Researcher: The target is a nicotinamide N-methyltransferase-like protein from Branchiostoma belcheri, possibly a single domain of it: MLTGVVQPGSRLLDIGTGPTVYQLISASRFCTEIVCAEYAEANRAEVLKWIKGEPDAYDWNSSFQYVAGLEGDSSSWEARKLHLRDAIKAVIPCDVTKPDPLTPHEYEQFDAITSMKCLEAACPTRESYSEAVRSITRLLKPGGTLVMISVISESFHTIGGQKFFTLTLDENFIEEVLKDAGFNAIDIKTFPAPRLNQDSSIWDSNVSDFGGMAVVHASKV

The starting design is a 67-residue minibinder: MKLTAKELRKKQQEDVEKEFQERLKEAKELLKDNDDPAFVFLIALASMQDFQEEYQYKLWLLEKEEK

Predicted starting complex, target first:
């Protein structure tokens, strides 16, 4: 995701980290400083458990092994784990609906910002989505890179048996918002929902109605 | 049957690994005309987020009760 887009030694902000670190494994090759920004205290606590090496933390070893294998260096996975733990400098609260999502924390602008499935869950309207993108843009250096993974054509998702609102997005809207926020070199690749087999429980229409995913790369002007 | 936080963590580890392999297989089938295994991995990961958050929510509640 970040190879050839982000310079070695870069500072990265991950917005909407959730309880997981697997989305950060590849970035750890290029970034010496990662800040994880996450709304939910429970999710921040889980990431912190893993960083501290607590025995009851989720074990991400198989994810490190998988990514190291994809990158042609299967023997490096333990070193990557140690490096990622060292690279994550902070796990802080974040509210993308605020003009400064990281308030009251103050950070220099970042070289890269990543966000996976965050804004469509946090923003109740297309207008608020546009505002959130502008707020995130202020945290990114000129020439900096934004990478987003978004669900598209989704109106709800389910966590713990409860349905939650999802802002319905499409590729054209995402591109328009990014252009208006001052991004160029916008590359959006879309993938249909993997509903090829209706027997899969994870693709049950009662869990989510999403139509697909978009992988977004963009550069701040 | 009620699980302790430790037992739920163990179940999480087993279920998430199994579910990831299934989603990876489904992503490979969807993208079989695409030679980029990084996209296959990415789609599988993105599809796992709600599944992981469900376990973390349950664990957070149980750990609070066990303190």
């Amino acid at each position: 995701m970040l190879t050839g887009v982000v310079q070695p030694g870069s500072r990265l902000l991950d917005i909407g980290t959730g309880p997981t670190v697997y989305q950060l494994i590849s970035a750890s090759r290029f970034c010496t400083e990662i800040v994880c920004a996450e709304y939910a205290e429970a999710n921040r606590a889980e990431v912190l458990k893993w960083i501290k090496g607590e025995p009851d933390a989720y074990d991400w070893n198989s994810s490190f092994q998988y990514v190291a294998g994809l990158e042609g260096d299967s023997s490096s996975w333990e070193a990557r784990k140690l490096h990622l733990r060292d690279a994550i400098k902070a796990v802080i609260p974040c509210d993308v609906t605020k003009p400064d999502p990281l308030t009251p924390h103050e950070y220099e602008q970042f070289d890269a910002i990543t966000s996976m499935k965050c804004l469509e869950a946090a923003c109740p309207t297309r207008e608020s989505y546009s505002e959130a993108v502008r707020s995130i843009t202020r945290l990114l250096k000129p020439g900096g890179t934004l990478v987003m993974i978004s669900v598209i054509s989704e109106s709800f998702h389910t966590i713990g048996g409860q349905k939650f609102f999802t802002l319905t997005l499409d590729e054209n809207f995402i591109e328009e918002v990014l252009k208006d926020a001052g991004f160029n070199a916008i590359d959006i690749k879309t993938f249909p929902a993997p509903r090829l087999n209706q027997d899969s429980s994870i693709w049950d229409s009662n869990v989510s109605d999403f139509g697909g995913m978009a992988v977004v790369h963009a550069s701040k002007v | 049957m009620k699980l302790t936080a430790k037992e739920l963590r163990k179940k999480q580890q087993e279920d998430v690994e199994k579910e990831f392999q299934e989603r990876l297989k489904e992503a490979k089938e969807l993208l079989k005309d695409n030679d980029d295994p990084a996209f296959v991995f990415l789609i599988a990961l993105a599809s796992m987020q709600d599944f992981q958050e469900e376990y973390q929510y349950k664990l957070w509640l149980l750990e609070k009760e066990e303190k």

How does it sit?

Modeller: All structures and binding changes here are computed by a model, not measured. The binder has two helices joined by a loop. The first runs past the target's Y58 and Y66 toward F191 and the loop around I202. The second lays hydrophobic side chains against target Y22, I149 and M213, then continues past P19 to the helix carrying A42, E46 and K49.

Researcher: What does R9->Q/E19->I do?

Modeller: It is predicted to diminish binding, so the starting design remains the incumbent, our best so far. In the first helix, binder R9 forms a salt bridge with target E46 and a hydrogen bond to the D56 backbone, while binder E19 rests against target I202. Losing arginine's charge may matter, but the variant cannot be placed reliably and neither mutation is isolated.

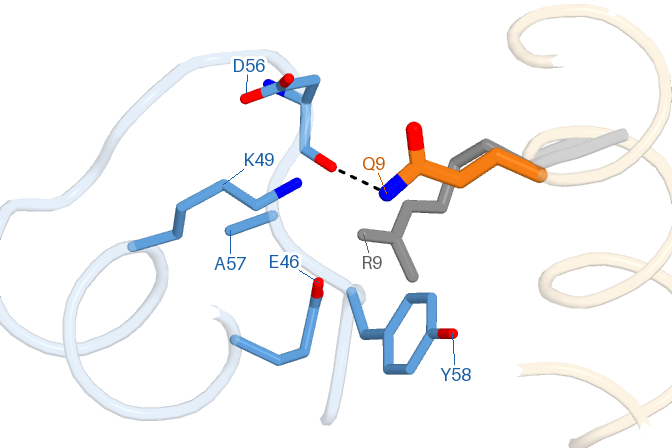
R9->Q is shown with the old side chain gray, the new one orange, and target E46, K49, D56, A57 and Y58 blue. Throughout, dashed lines are the polar contacts of just the one model drawn; only those that persist from model to model count as bonds in the text.

Researcher: And E26->K/I43->V/W60->N?

Modeller: Predicted binding is about the same, and the incumbent stays. Binder position 26 loses its hydrogen bond to target S200, the smaller valine only grazes target M213 and V215, and asparagine keeps little of tryptophan's contact around target A42. New contacts elsewhere, including a salt bridge from binder D50 to target K117, may compensate.

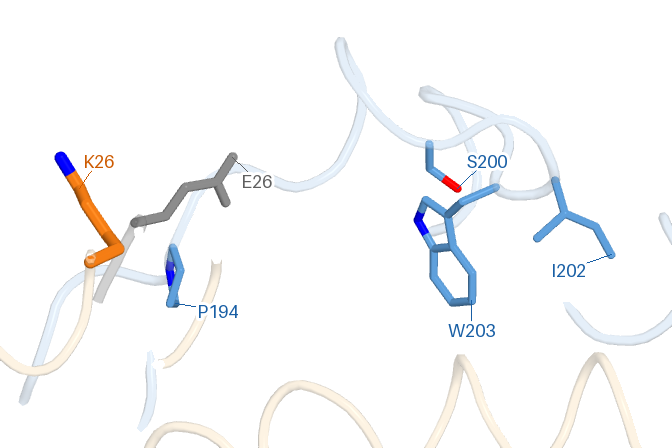
E26->K appears beside target P194, S200, I202 and W203.

Researcher: What about L30->R/F39->I/E63->P?

Modeller: This is expected to be a weaker binder. In the incumbent, L30 touches target P194, F39 lies against target K189 and F191, and E63 pairs with target K49. Arginine puts charge at a hydrophobic contact, while proline removes a charge and can disrupt a helix. Either could hurt, but there is no dependable pose to check.

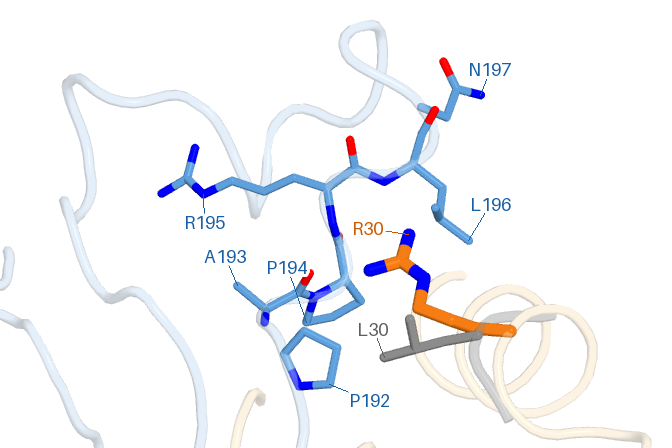
L30->R is overlaid on the earlier design's pose, beside target residues P192 through N197.

Researcher: How does E17->V fare alone?

Modeller: The mutation is predicted to diminish binding. Binder E17, in the first helix, hydrogen-bonds to target S62. Valine cannot make that bond and is less suited to helices. With the variant's placement uncertain, the cause stays open.

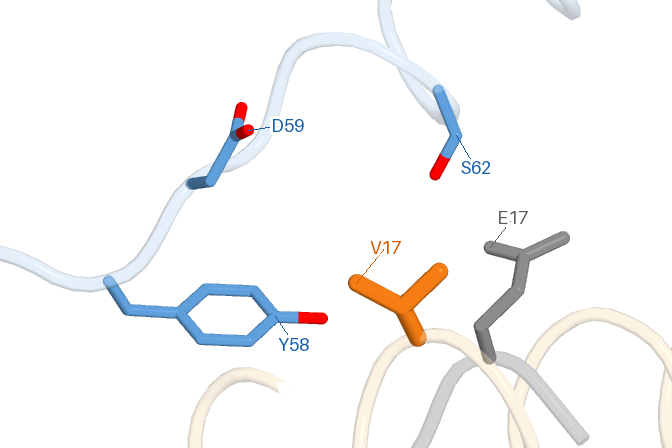
E17->V is drawn with target Y58, D59 and S62.

Researcher: What happens with Q13->L/A46->I/Q49->W?

Modeller: That design is expected to be a much weaker binder, and its pose is unresolved. Originally, binder Q13 hydrogen-bonds to the backbone of target D59, while binder A46 and Q49 meet target K117 from the second helix. A lost polar contact or poorly fitting side chains could be responsible, but no single mutation can be blamed.

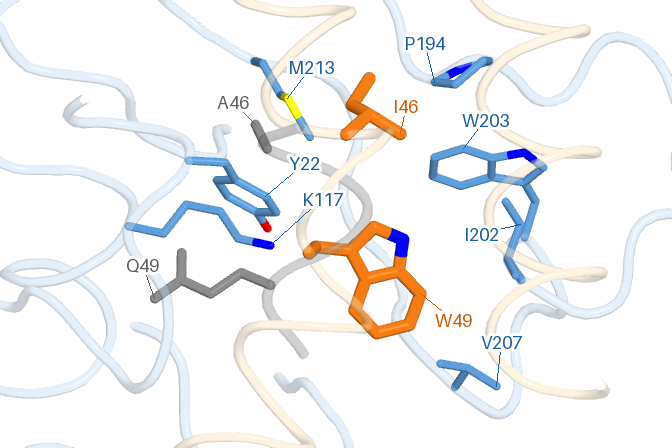
Q49->W and A46->I are overlaid on the earlier pose, with target residues including Y22, K117 and M213.

Researcher: And E22->K/F39->L/F51->L?

Modeller: Together they are predicted to boost binding, and this becomes the incumbent. Binder positions 22 and 51 have no persistent target contact before or after, and L39 only brushes target F191 and V215. Binder Q49 gains a hydrogen bond to target Y22, while binder E17 loses its bond to target S62, suggesting that bond is dispensable. These contacts do not clearly explain the gain.

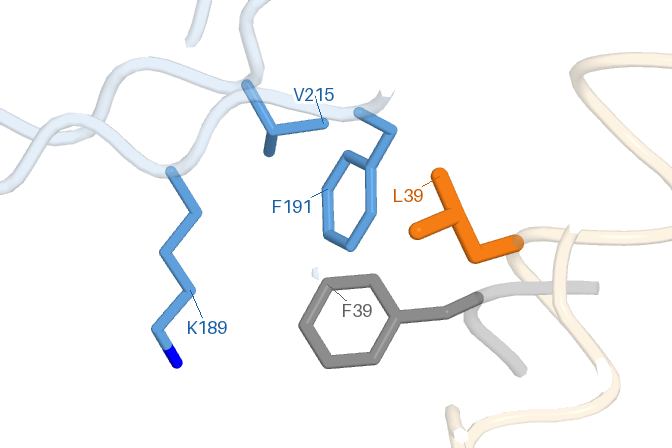
F39->L is shown near target K189, F191 and V215.

Researcher: From there, what does R9->K/Q49->E/E53->K give?

Modeller: It is expected to be a weaker binder than the new incumbent. Lysine at binder position 9 pairs with target D56 instead of E46 and remains near the positive target K49. Binder E49 trades the hydrogen bond to target Y22 for a salt bridge with K117, and binder position 53 leaves target P19. The new charge pairs apparently do not repay the losses.

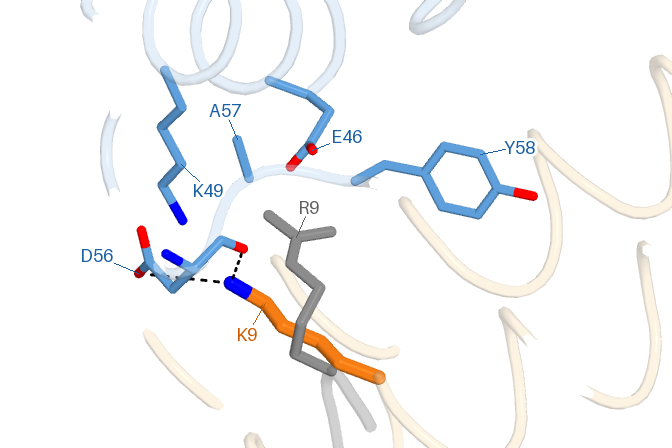
R9->K appears with target E46, K49, D56, A57 and Y58.

Researcher: What about A46->L?

Modeller: This is predicted to boost binding greatly, and it is carried forward. The incumbent's alanine makes only backbone hydrogen bonds, to target Y22 and K117. Leucine keeps them and nestles among target Y22, M116, K117 and I149, probably filling a largely hydrophobic hollow. The earlier isoleucine branches closer to the backbone and may fit differently, or its companion mutations may have caused that loss.

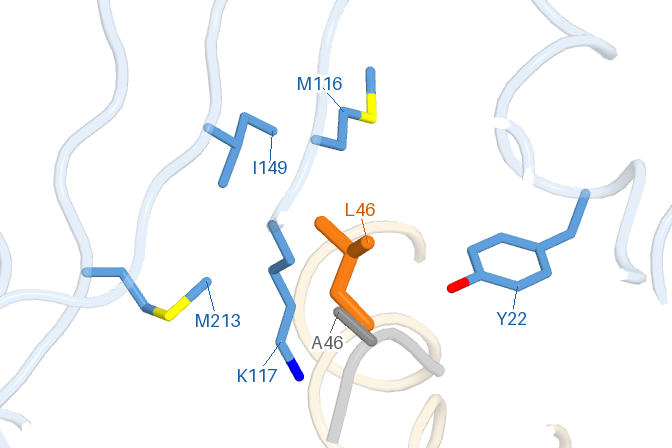
A46->L is drawn among target Y22, M116, K117, I149 and M213.

Researcher: How does R9->E compare?

Modeller: It is expected to make a weaker binder. The pose changes, and glutamate retains none of arginine's contacts with target E46, D56, A57 and Y58. The acidic residues there plausibly repel it. Since the glutamine and lysine designs also fall behind, arginine's reach and hydrogen bonding may matter along with its charge.

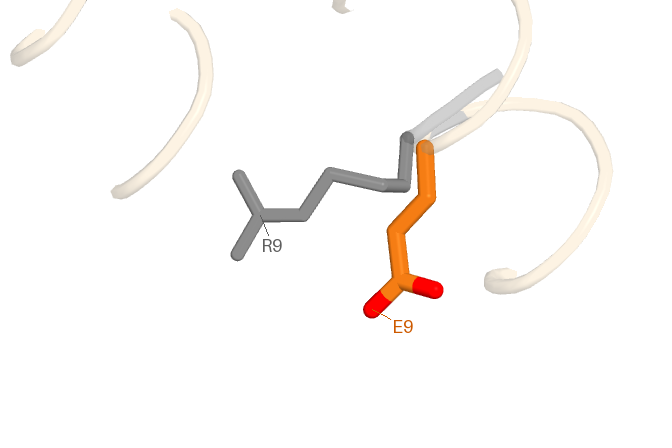
R9->E is shown with the old binder laid onto the new pose and no target residue close enough to draw.

Researcher: And Q52->K/Q56->R?

Modeller: The pair is predicted to diminish binding sharply. In the second helix, binder Q52 lies against target T20 and Y58, and binder Q56 against target P19 and E46. Longer, charged side chains may crowd this patch despite the nearby acid, though no trustworthy pose confirms it.

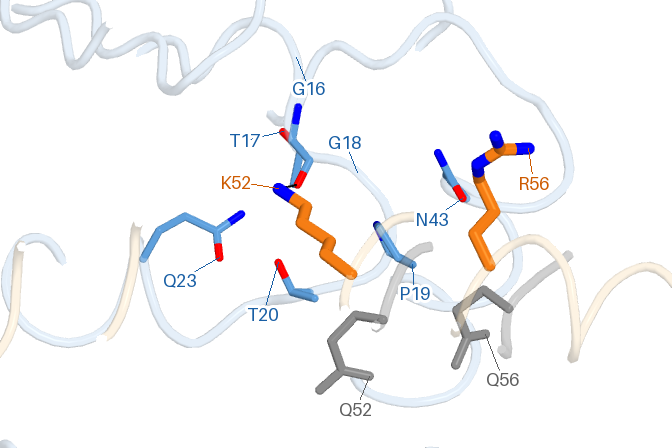
Q52->K and Q56->R appear with target residues including P19, T20, Q23 and N43.

Researcher: What does D35->E change?

Modeller: Expected binding is essentially unchanged, so the incumbent stays. This binder loop position makes no lasting target contact with either acid. Binder L39 loses its contact with target M1 at no apparent cost.

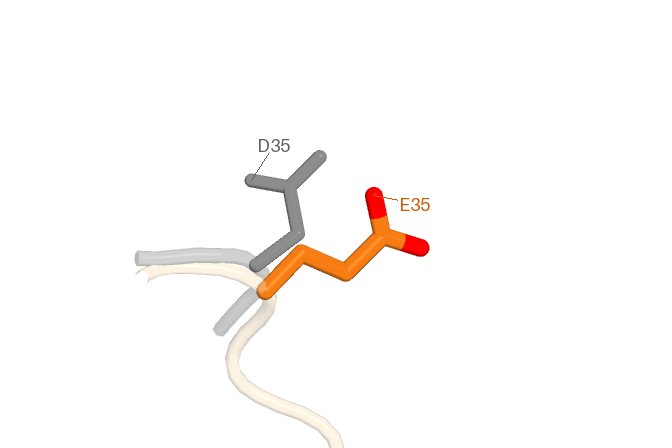
D35->E is shown with no target residue near enough to draw.

Researcher: And Q49->N?

Modeller: It is predicted to bind about as well as the incumbent and is not kept. Binder Q49 hydrogen-bonds to target T20 and Y22. The shorter amide retains the bond to Y22, which may be enough.

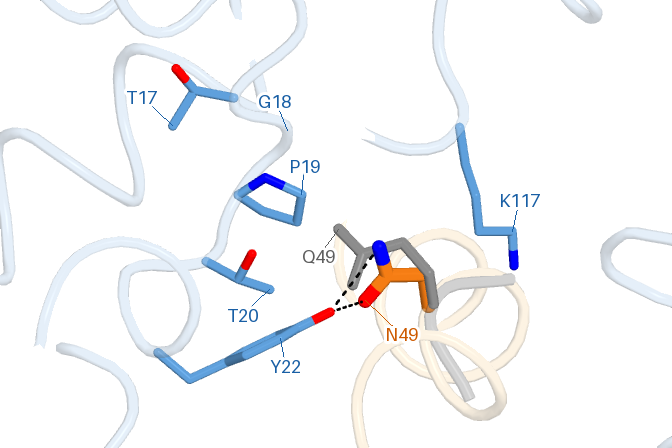
Q49->N is drawn with target residues including T20, Y22 and K117.

Researcher: What about L45->M/Q56->V?

Modeller: This design is expected to be a stronger binder and becomes the incumbent. Methionine preserves leucine's packing and backbone hydrogen bond with target Y22. Valine keeps the contacts with target P19 and E46 and adds A42. A compact nonpolar group may suit that proline and alanine surface better than glutamine or the earlier arginine, but the two mutations' contributions cannot be separated.

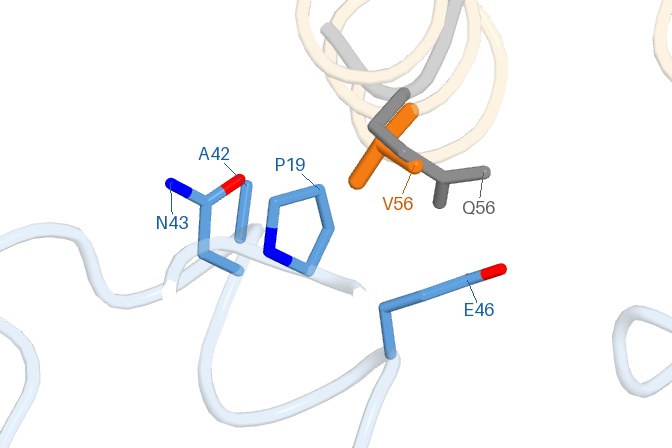
Q56->V is shown beside target P19, A42, N43 and E46.

Researcher: How does Q12->Y/L31->M/L61->E do?

Modeller: Predicted binding stays level, and none is carried forward. In the first helix, tyrosine still meets target Y58 and methionine still meets target F191, while binder position 61 remains without a regular partner. Binder R9 gains a salt bridge with target D56, but binder L46 loses its backbone bond to target Y22, so the changes may cancel.

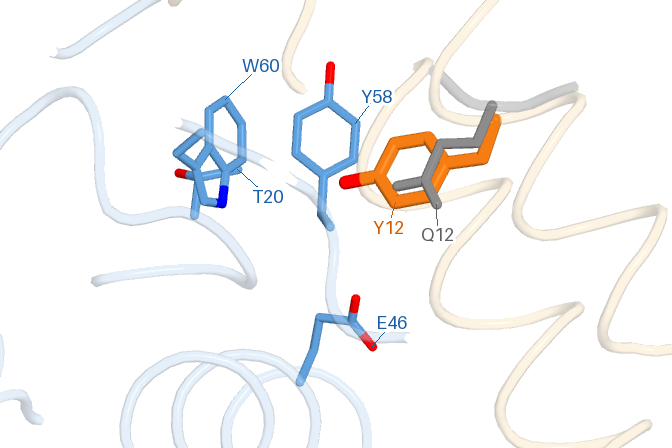
Q12->Y appears with the target's T20, E46, Y58 and W60.

Researcher: And E54->D?

Modeller: No real change in binding is expected, so the incumbent holds. The shorter acid in the second helix gives up a hydrogen bond to the backbone of target G160, but still touches that residue and adds I159. It looks like an even trade.

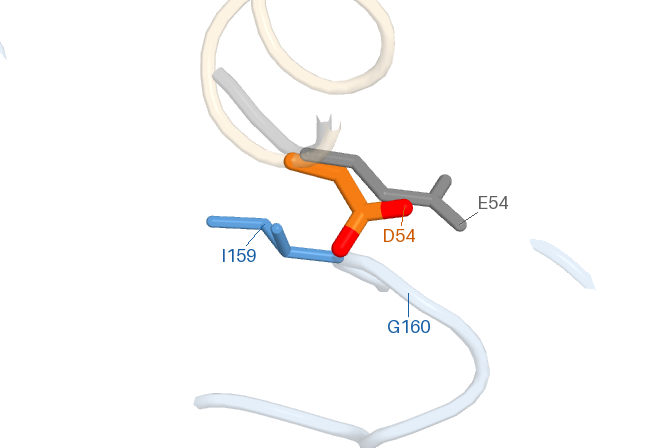
E54->D is drawn beside target I159 and G160.

Researcher: What does N34->E do?

Modeller: It leaves predicted binding about where it is and is not adopted. This binder loop residue stays against target F191 and gains a salt bridge to K189. Such a pair may add little if water already satisfies both charges.

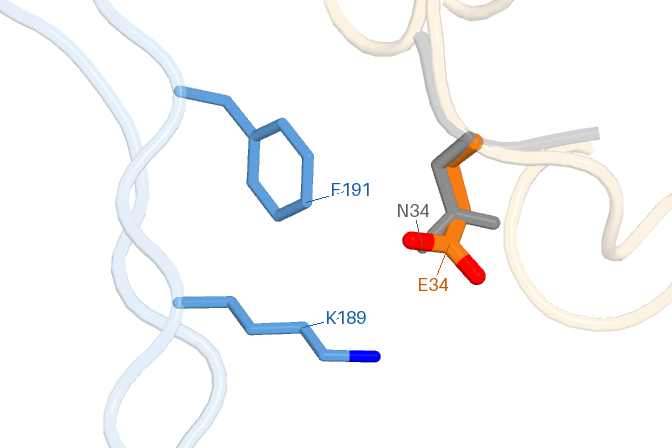
N34->E is shown with target K189 and F191.

Researcher: What about V16->P/L24->I?

Modeller: The design is expected to be neither stronger nor weaker, and the incumbent remains. Binder V16 only skims target Y58, whereas proline settles against Y58 and D59; isoleucine keeps leucine's contact with target Y66. Proline usually strains a helix, but the pose shifts and the first helix rearranges its contacts, which may absorb the cost.

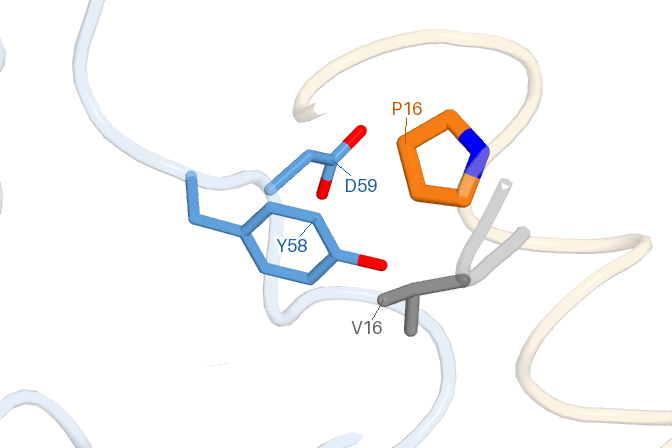
V16->P appears near target Y58 and D59, with the old binder laid onto the new pose.

Researcher: And E26->Y/Q52->W/E53->Q?

Modeller: That combination is predicted to diminish binding. Tyrosine exchanges hydrogen bonds to target S200 and S201 for contact with P194, I202, W203 and F210. Tryptophan keeps target T20 but swaps Y58 for the target's W60, and glutamine leaves target P19 and bonds to N43. Binder Q49 also loses its bonds to target T20 and Y22, so the added bulk may cost more in polar contacts than it returns in packing.

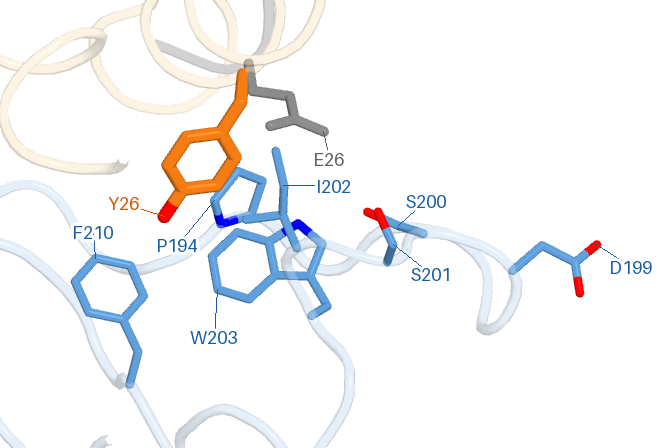
E26->Y is drawn with target residues including P194, S200, S201, I202, W203 and F210.

Researcher: Which design is best overall?

Modeller: The one carrying E22->K/F39->L/L45->M/A46->L/F51->L/Q56->V is expected to be a much stronger binder than the start, and its interface is predicted with confidence. Its sequence is: MKLTAKELRKKQQEDVEKEFQKRLKEAKELLKDNDDPALVFLIAMLSMQDLQEEYVYKLWLLEKEEK

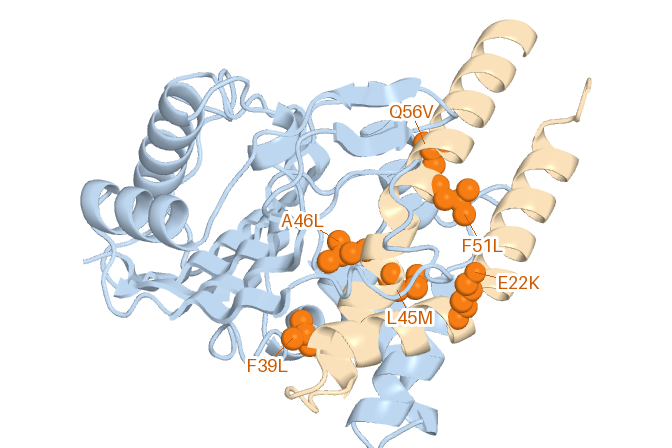
The final complex shows the target in pale blue and the binder in pale orange, with side chains that differ from the start as orange spheres.

Researcher: So what does this target want from a binder?

Modeller: The predictions favor a hydrophobic face on the second helix, with binder F41, L42, M45 and L46 gathered around target Y22. Leucine at 46, reaching target M116 and I149, is the clearest single gain. Leucine at 39, methionine at 45 and compact valine at 56 are favored only as parts of combinations.

Around that core, the predictions favor arginine at binder position 9, facing target E46 and D56, and an amide at 49 that bonds to target Y22. Glutamate is preferred to valine at binder position 17. Binder L24, L30 and L31 provide nonpolar cover for target Y66 and F191, while the substitutions tried at binder positions 34, 35 and 54 offer no predicted advantage.

The predictions argue against an acid at binder position 9. More tentatively, since those mutations come in groups, they also argue against bulky or charged replacements at 49, 52 and 56, where small amides or a compact nonpolar side chain seem to suit the surface around target P19 and T20.